Mutating a nanobody against a Phycisphaerales thioesterase

The starting design is a 113-residue nanobody that sits against a thioesterase from Phycisphaerales, mainly through its CDR2 loop and nearby framework. All structures and outcomes here are computed, and none has been measured.

Target sequence: MNVAHHSSYAVWMEIARTDMLRRDGTSYAKLEEQGTYFVVARMSIRYRKPAKYDDDLTVRCWIDTCSGAKLDHAYEIKRGNDLIATAETTLVCVNKNGNIQPIPGGAVN

Starting nanobody: QVQLQESGGGLVQPGGSLRLSCAASGTSISSNIMGWYRQAPGKERELVASINSGNIKLYAESVEGRFTISRDNVKNTLYLQMNSLKPEDTAMYYCRDDTEGSWGQGTQVTVSS

In silico complex, binder last:
């Protein structure tokens, strides 16, 4: 049960990154058609307060840094105004063969 | 074979309410992460709300306080209660099993004065 709850945050963080990319006018599917792939190299979550059964949450996601082949996102997970967790992910840009490549100009903002 | 069937869409005036239903078969919504997504014309799909097995819910900021996701585990049905509807909520609404990656066919919601 607890493993399933923790994995929910990973799913929700992925959804948040996807939504942010959509707001910028693209998608992972479109980037992959162009030979640009992202893989998650690192994920960390810092729980400040426990989420409780039946909680209503929101997630904010933004790009923290984008340099070379690395794309770092930061996340805030809130219950109303109450910050319950922060998180970070590092994505690495690879080509279709799995080799690291620089993030193409204009692929992300 | 996962099948998801949305219903409950329609035409409604601003400020009105609708309740969407998503009947599921071939999967158990009680153990999966389930979600509602929407796609407005010319836009990509976006998350509206998600619910996990612990009944923890995630909402898009644009619908927080107006929409409520819920489920009925006996009927294996996911719901979206949509209150205080705005023209900006006009979209095709899709049910998704986020654990399995399965999508429903969608139900249209149109908010028009």
């Amino acid at each position: 049960m607890n493993v399933a709850h923790h994995s929910s945050y990973a799913v929700w963080m992925e959804i948040a990154r996807t939504d942010m990319l959509r707001r910028d006018g693209t998608s992972y599917a479109k980037l992959e058609e162009q030979g640009t792939y992202f893989v998650v190299a690192r994920m960390s979550i810092r729980y400040r307060k426990p989420a409780k059964y039946d909680d209503d949450l929101t997630v904010r996601c933004w790009i923290d840094t984008c340099s070379g082949a690395k794309l770092d996102h930061a996340y805030e997970i809130k219950r109303g105004n109450d910050l319950i967790a922060t998180a970070e992910t590092t994505l690495v840009c690879v080509n279709k063969n799995g080799n690291i490549q620089p993030i193409p100009g204009g692929a992300v903002n | 074979q996962v099948q998801l069937q949305e219903s409950g869409g329609g035409l409604v005036q601003p400020g009105g309410s609708l309740r969407l239903s998503c009947a599921a078969s071939g999967t158990s919504i009680s153990s999966n992460i389930m979600g509602w997504y929407r796609q407005a014309p010319g836009k990509e799909r976006e998350l509206v709300a998600s619910i996990n097995s612990g009944n923890i819910k995630l909402y898009a900021e644009s619908v927080e306080g107006r929409f409520t996701i819920s489920r009925d585990n006996v009927k294996n049905t996911l719901y979206l209660q949509m209150n205080s509807l705005k023209p900006e909520d006009t979209a095709m609404y899709y049910c998704r099993d986020d654990t399995e990656g399965s999508w429903g066919q969608g139900t249209q919601v149109t908010v028009s004065s």

Numbering runs sequentially along each chain, not by an antibody scheme. The binder's CDR2 pairs backbones with target loop residues D54, D55 and L57, while its I56 and L58 rest on the target's helical W12. Binder I33 and L47 cover V11 and I15 of that helix, and framework E44 and E46 form salt bridges with target K30 and R22.

What happens with N52T and G54P in CDR2? The modelled interface deteriorates sharply. Binder N52 had hydrogen bonded to target S8, and G54 lay near the target loop, but the candidate has no reliable placement. Proline's restricted backbone or threonine's branching may distort the turn.

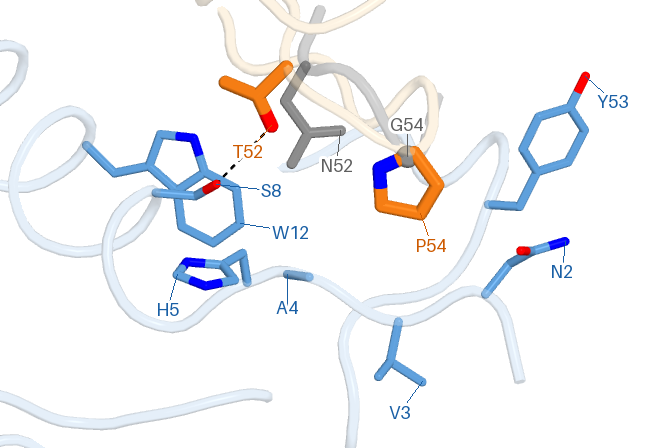
G54P and N52T near target H5, S8, W12 and Y53, with old side chains gray, new ones orange and target residues blue. In every panel, a dashed line is a polar contact in that particular model; the text follows the consensus of the predictions, so the two can differ.

How about N55S in CDR2 with D98I in CDR3? Predicted affinity decreases steeply. Serine still touches target Y53 but loses the asparagine's hydrogen bonds to target D54, perhaps loosening the loop pairing. Isoleucine, like the aspartate before it, only grazes target V11 and I15.

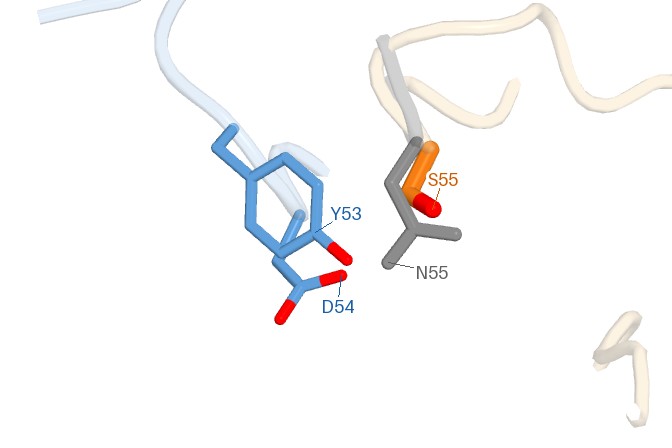
N55S beside target Y53 and D54.

What do D98F and E100R do in CDR3? They are predicted to stabilize the complex, and this becomes the best design so far. Phenylalanine settles against target V11 and I15, which the aspartate hardly reached, and a large nonpolar ring plausibly suits that greasy patch. Position 100 makes no lasting contact either way, though its charge reversal could contribute.

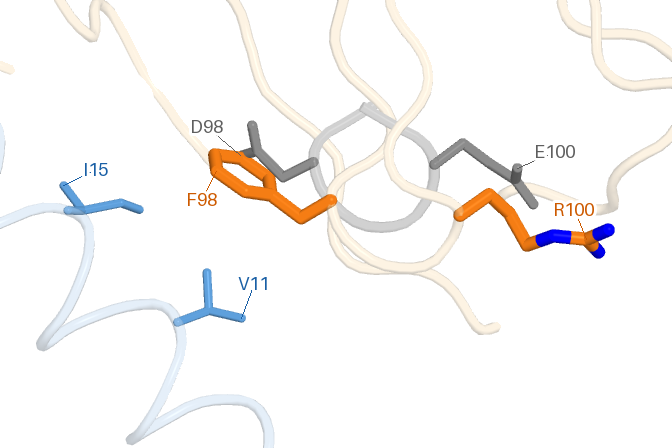
D98F and E100R, with target V11 and I15.

With those carried forward, how do I56Q and K57N fare in CDR2? The modelled interface deteriorates badly, leaving no dependable pose. Binder I56 had nestled among target A4, W12, A51 and L57, and K57 had a salt bridge to target D54. Two neutral amides probably replace neither the nonpolar packing nor the charge.

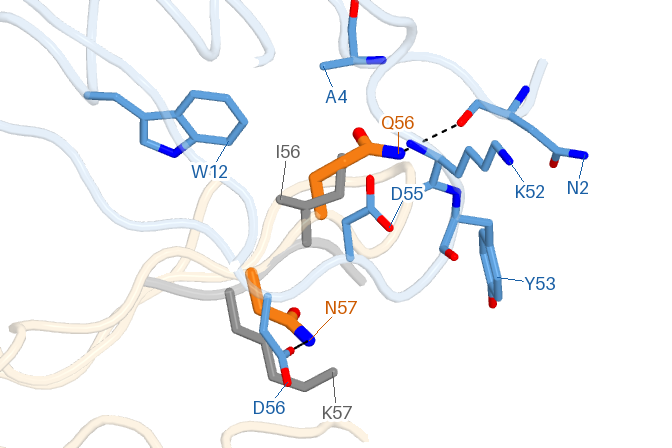
I56Q and K57N near target A4, W12, D55 and D56.

And I56D with Y59I, also in CDR2? Predicted affinity decreases greatly. Of the isoleucine's many neighbours, aspartate keeps only target W12, and burying a charge there is likely costly. Position 59 gains a backbone hydrogen bond to target L57, which evidently does not compensate.

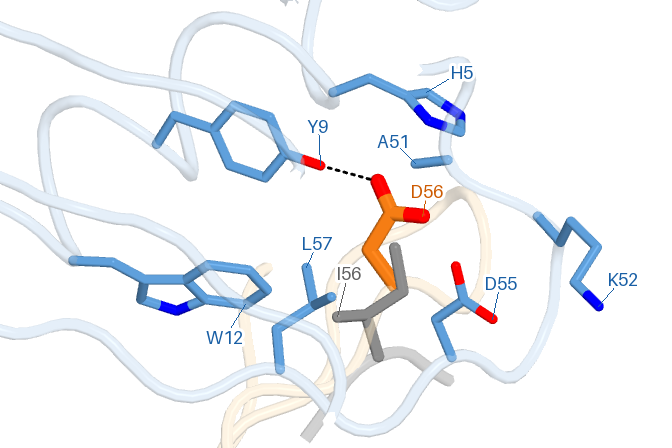
I56D among target W12, A51, D55 and L57.

What comes of I29V in CDR1 and N52A in CDR2? Predicted affinity increases, making this the best design so far. Alanine gives up the hydrogen bond to target S8, while binder S53 gains one to the backbone of target H5 and I56 reaches target V3. A smaller side chain may let the loop reseat, although an indirect effect from position 29, which has no steady contact, is possible.

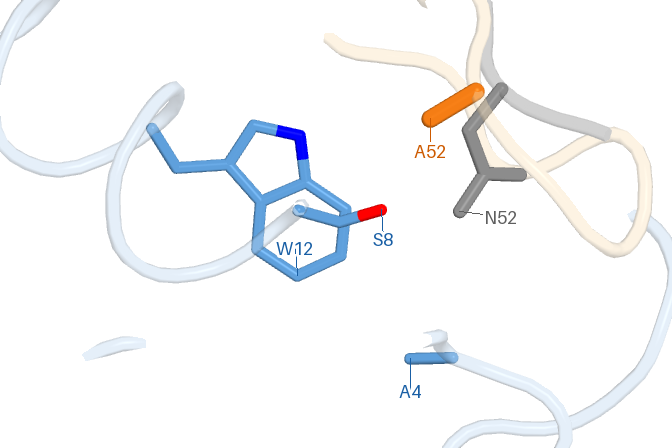
N52A near target A4, S8 and W12.

On that new background, what do A52N and F98E do? They are predicted to destabilize the complex severely. Asparagine restores the bond to target S8, but binder S53 loses its bond to target H5. Glutamate scarcely touches target V11 and I15, so much of the damage may come from losing the ring.

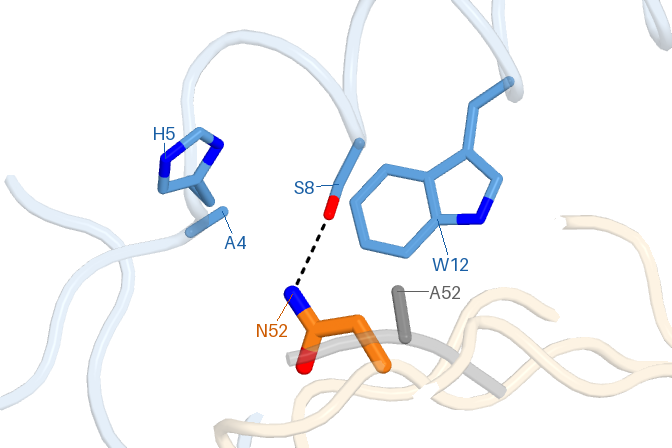
A52N near target H5, S8 and W12.

What if A52N comes with N55G instead? The modelled interface deteriorates drastically, with no trustworthy placement. Earlier designs docked with N52, so suspicion falls on glycine, which adds flexibility and removes the side chain that met target Y53 and D54.

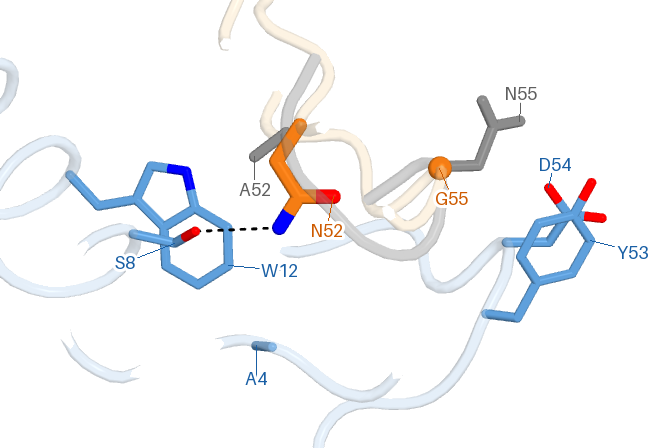
N55G and A52N, with target S8, W12, Y53 and D54.

How do K57R and Y59R affect CDR2? Predicted affinity decreases. Arginine at 57 keeps the salt bridge to target D54 and adds one to target D56, while arginine at 59 swaps tyrosine's packing on that same aspartate for another. The contacts don't explain the decline, though exposed salt bridges often gain little over contact with water.

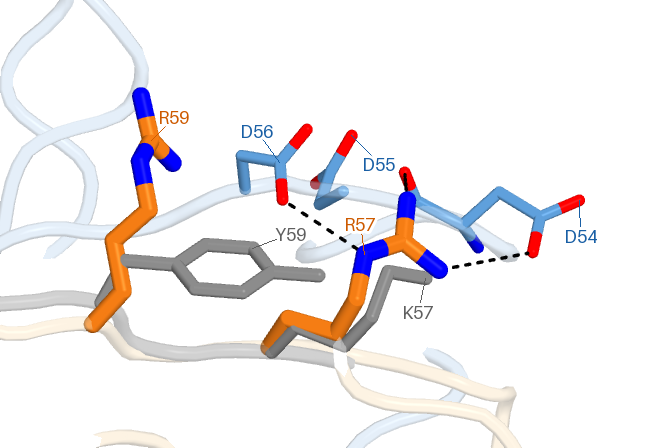
K57R and Y59R beside target D54, D55 and D56.

Where do G54H and I56V lead in CDR2? The modelled interface deteriorates substantially. Histidine adds contacts with target N2, V3 and Y53, while the shorter valine lets go of target V3 and D55 and picks up A51. Binder E44 also stops packing against target T26 and K30, so the nanobody may have shifted.

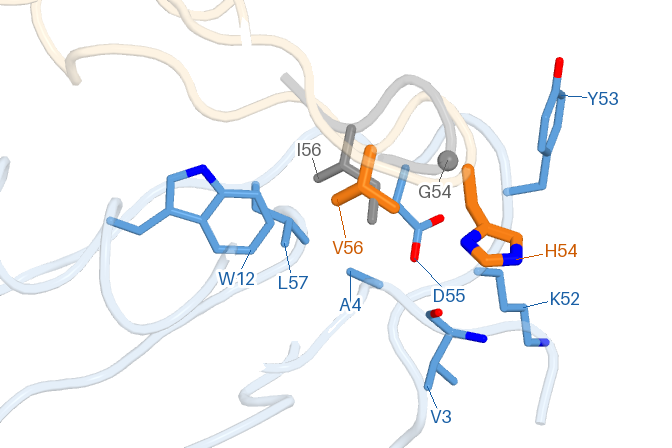
I56V and G54H among target V3, A4, W12 and Y53.

What about L58V in CDR2 with F98L in CDR3? The pair is predicted to destabilize the complex strongly. Valine keeps target W12 but loses L57, and leucine keeps target I15 but loses V11. Both remain nonpolar, which suggests that reach matters too.

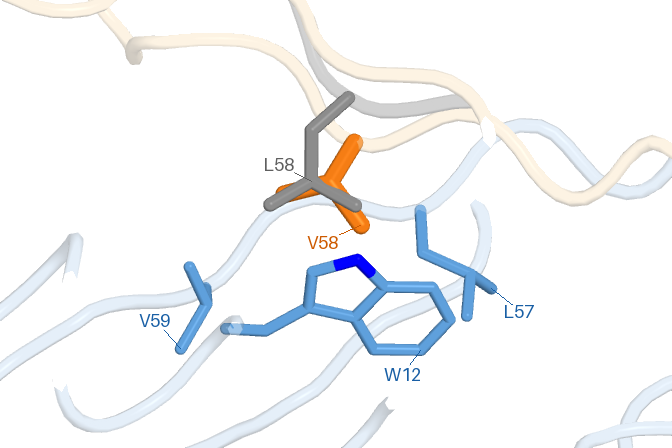
L58V near target W12, L57 and V59.

How does the complex respond to I33T in CDR1 and L58I in CDR2? Predicted affinity decreases sharply. Position 58 retains target W12 and L57, but the smaller, more polar threonine leaves target V11 and only brushes S8. That gap may be responsible, as may binder E44's lost packing.

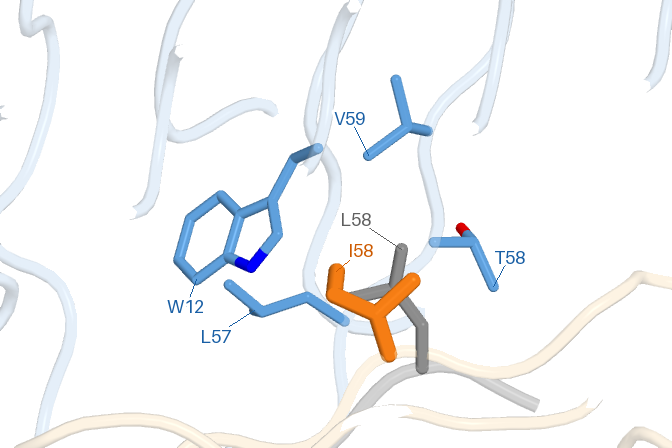
L58I near target W12, L57, T58 and V59.

What follows from I56N and K57L in CDR2? The modelled interface deteriorates so far that no pose is credible. A polar amide replaces the isoleucine lodged against target W12, and leucine cannot form lysine's salt bridge to target D54. Either mismatch could be enough.

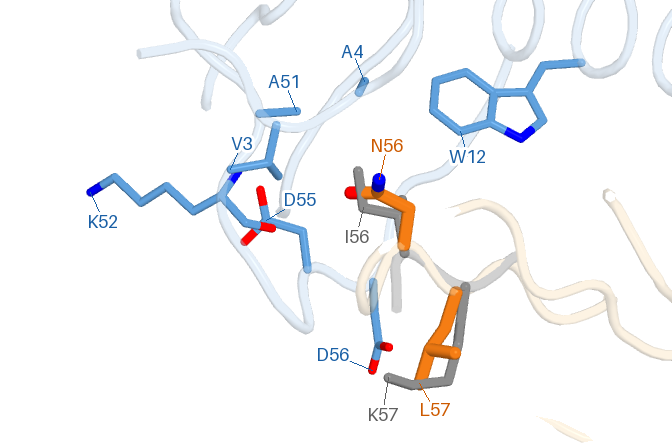
I56N and K57L laid onto the earlier design's pose, near target W12, D55 and D56.

And I56Q with L58R, in the same loop? They are predicted to destabilize the complex heavily, again without a reliable pose. Both original side chains lay against target W12 and L57, and an amide and a positive charge presumably suit that nonpolar surface poorly.

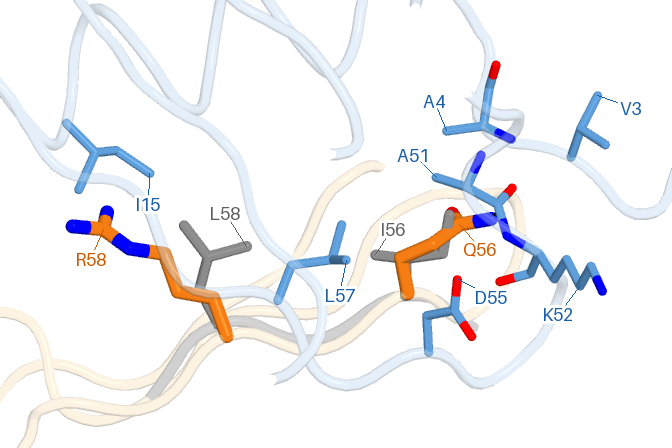
I56Q and L58R near target A4, I15, A51 and L57.

How do I56L and L58V compare at those positions? Predicted affinity decreases greatly. Both keep their target partners, with leucine adding A51 and valine adding V59, although binder E44 loses packing on target T26 and K30. The local contacts don't account for the drop, but altered branching may spoil the fit.

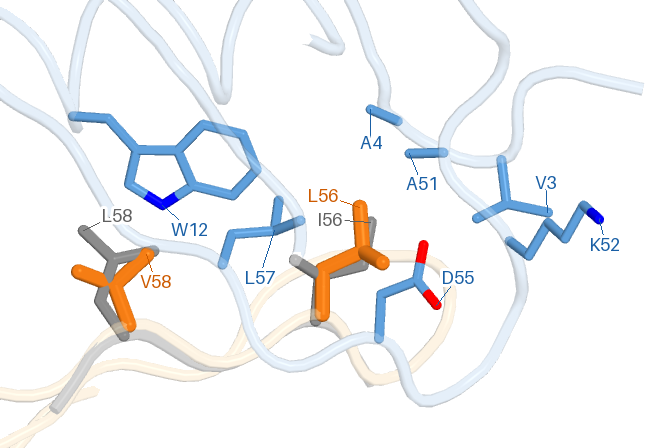
I56L and L58V among target A4, W12, A51 and L57.

What is the effect of I33L in CDR1 with F98Y in CDR3? The modelled interface deteriorates markedly. Leucine holds target V11 but loses S8, and binder E44's packing shifts. Tyrosine keeps phenylalanine's contacts with target V11 and I15, though its hydroxyl may be awkward there. Neither mutation can be singled out.

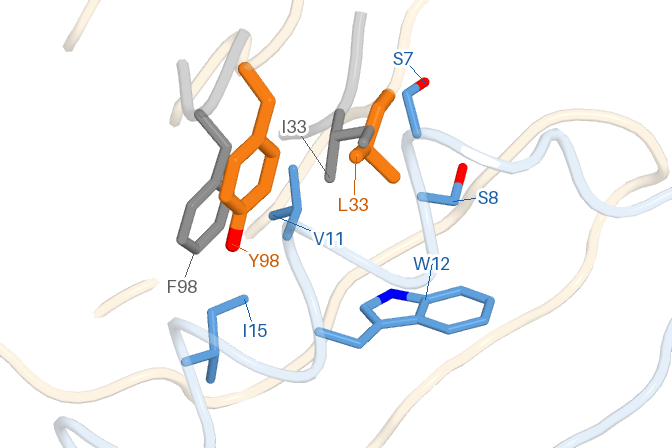
I33L and F98Y along target S8, V11, W12 and I15.

What happens when I33S in CDR1 joins Y59R in CDR2? Predicted affinity decreases steeply. Serine, like threonine earlier, loses target V11 and hardly meets S8. Arginine forms a salt bridge with target D56, but binder K57 loses its own with target D54, so the charge pairing seems merely to move.

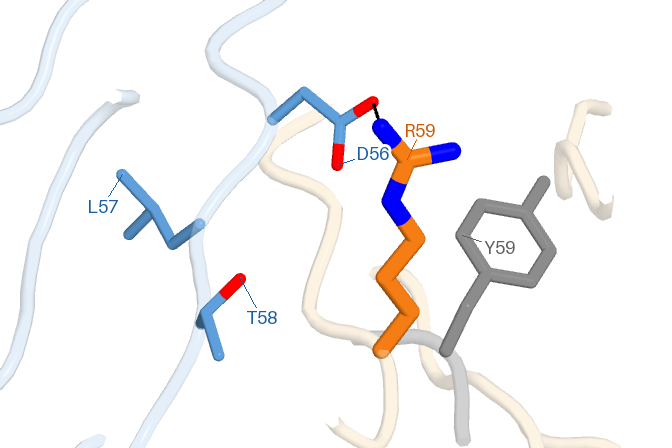
Y59R near target D56, L57 and T58.

The best design overall carries I29V, N52A, D98F and E100R. It has a confidently modelled interface and a much higher predicted affinity than the start.

Final nanobody: QVQLQESGGGLVQPGGSLRLSCAASGTSVSSNIMGWYRQAPGKERELVASIASGNIKLYAESVEGRFTISRDNVKNTLYLQMNSLKPEDTAMYYCRDFTRGSWGQGTQVTVSS

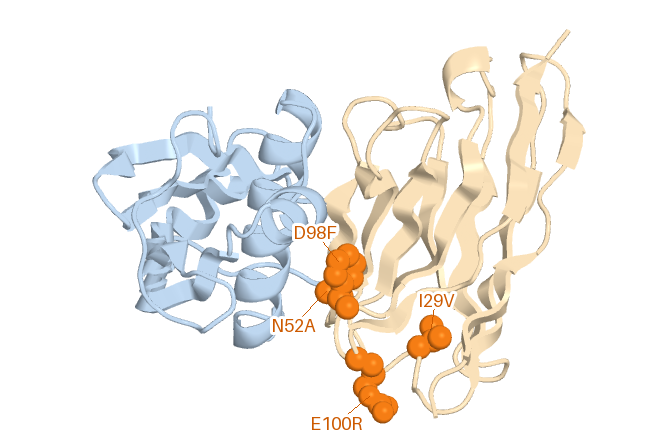
The whole final complex, with the target pale blue, the binder pale orange and side chains that differ from the start as orange spheres.

Because mutations came in pairs, preferences at single positions are inferences. The predictions favor closely fitted nonpolar side chains over the target's helix: binder I56 and L58 on W12 and neighbouring L57, I33 on S8 and V11, and F98 on V11 and I15, with L47 alongside. They also favor a CDR2 that pairs backbones with the target loop, with small residues at 52 and 54, N55 and K57 engaging target D54, and Y59 against target D56. At the edge, acidic E44 and E46 complement target K30 and R22.

The predictions disfavor polar or charged residues at 33, 56, 58 and 98, and even similar nonpolar replacements there fared badly in the pairs tried. They likewise discourage bulk at 54, trimming N55 and removing the charge at 57. Extra salt bridges to the target's acidic loop bring no predicted benefit in these candidates.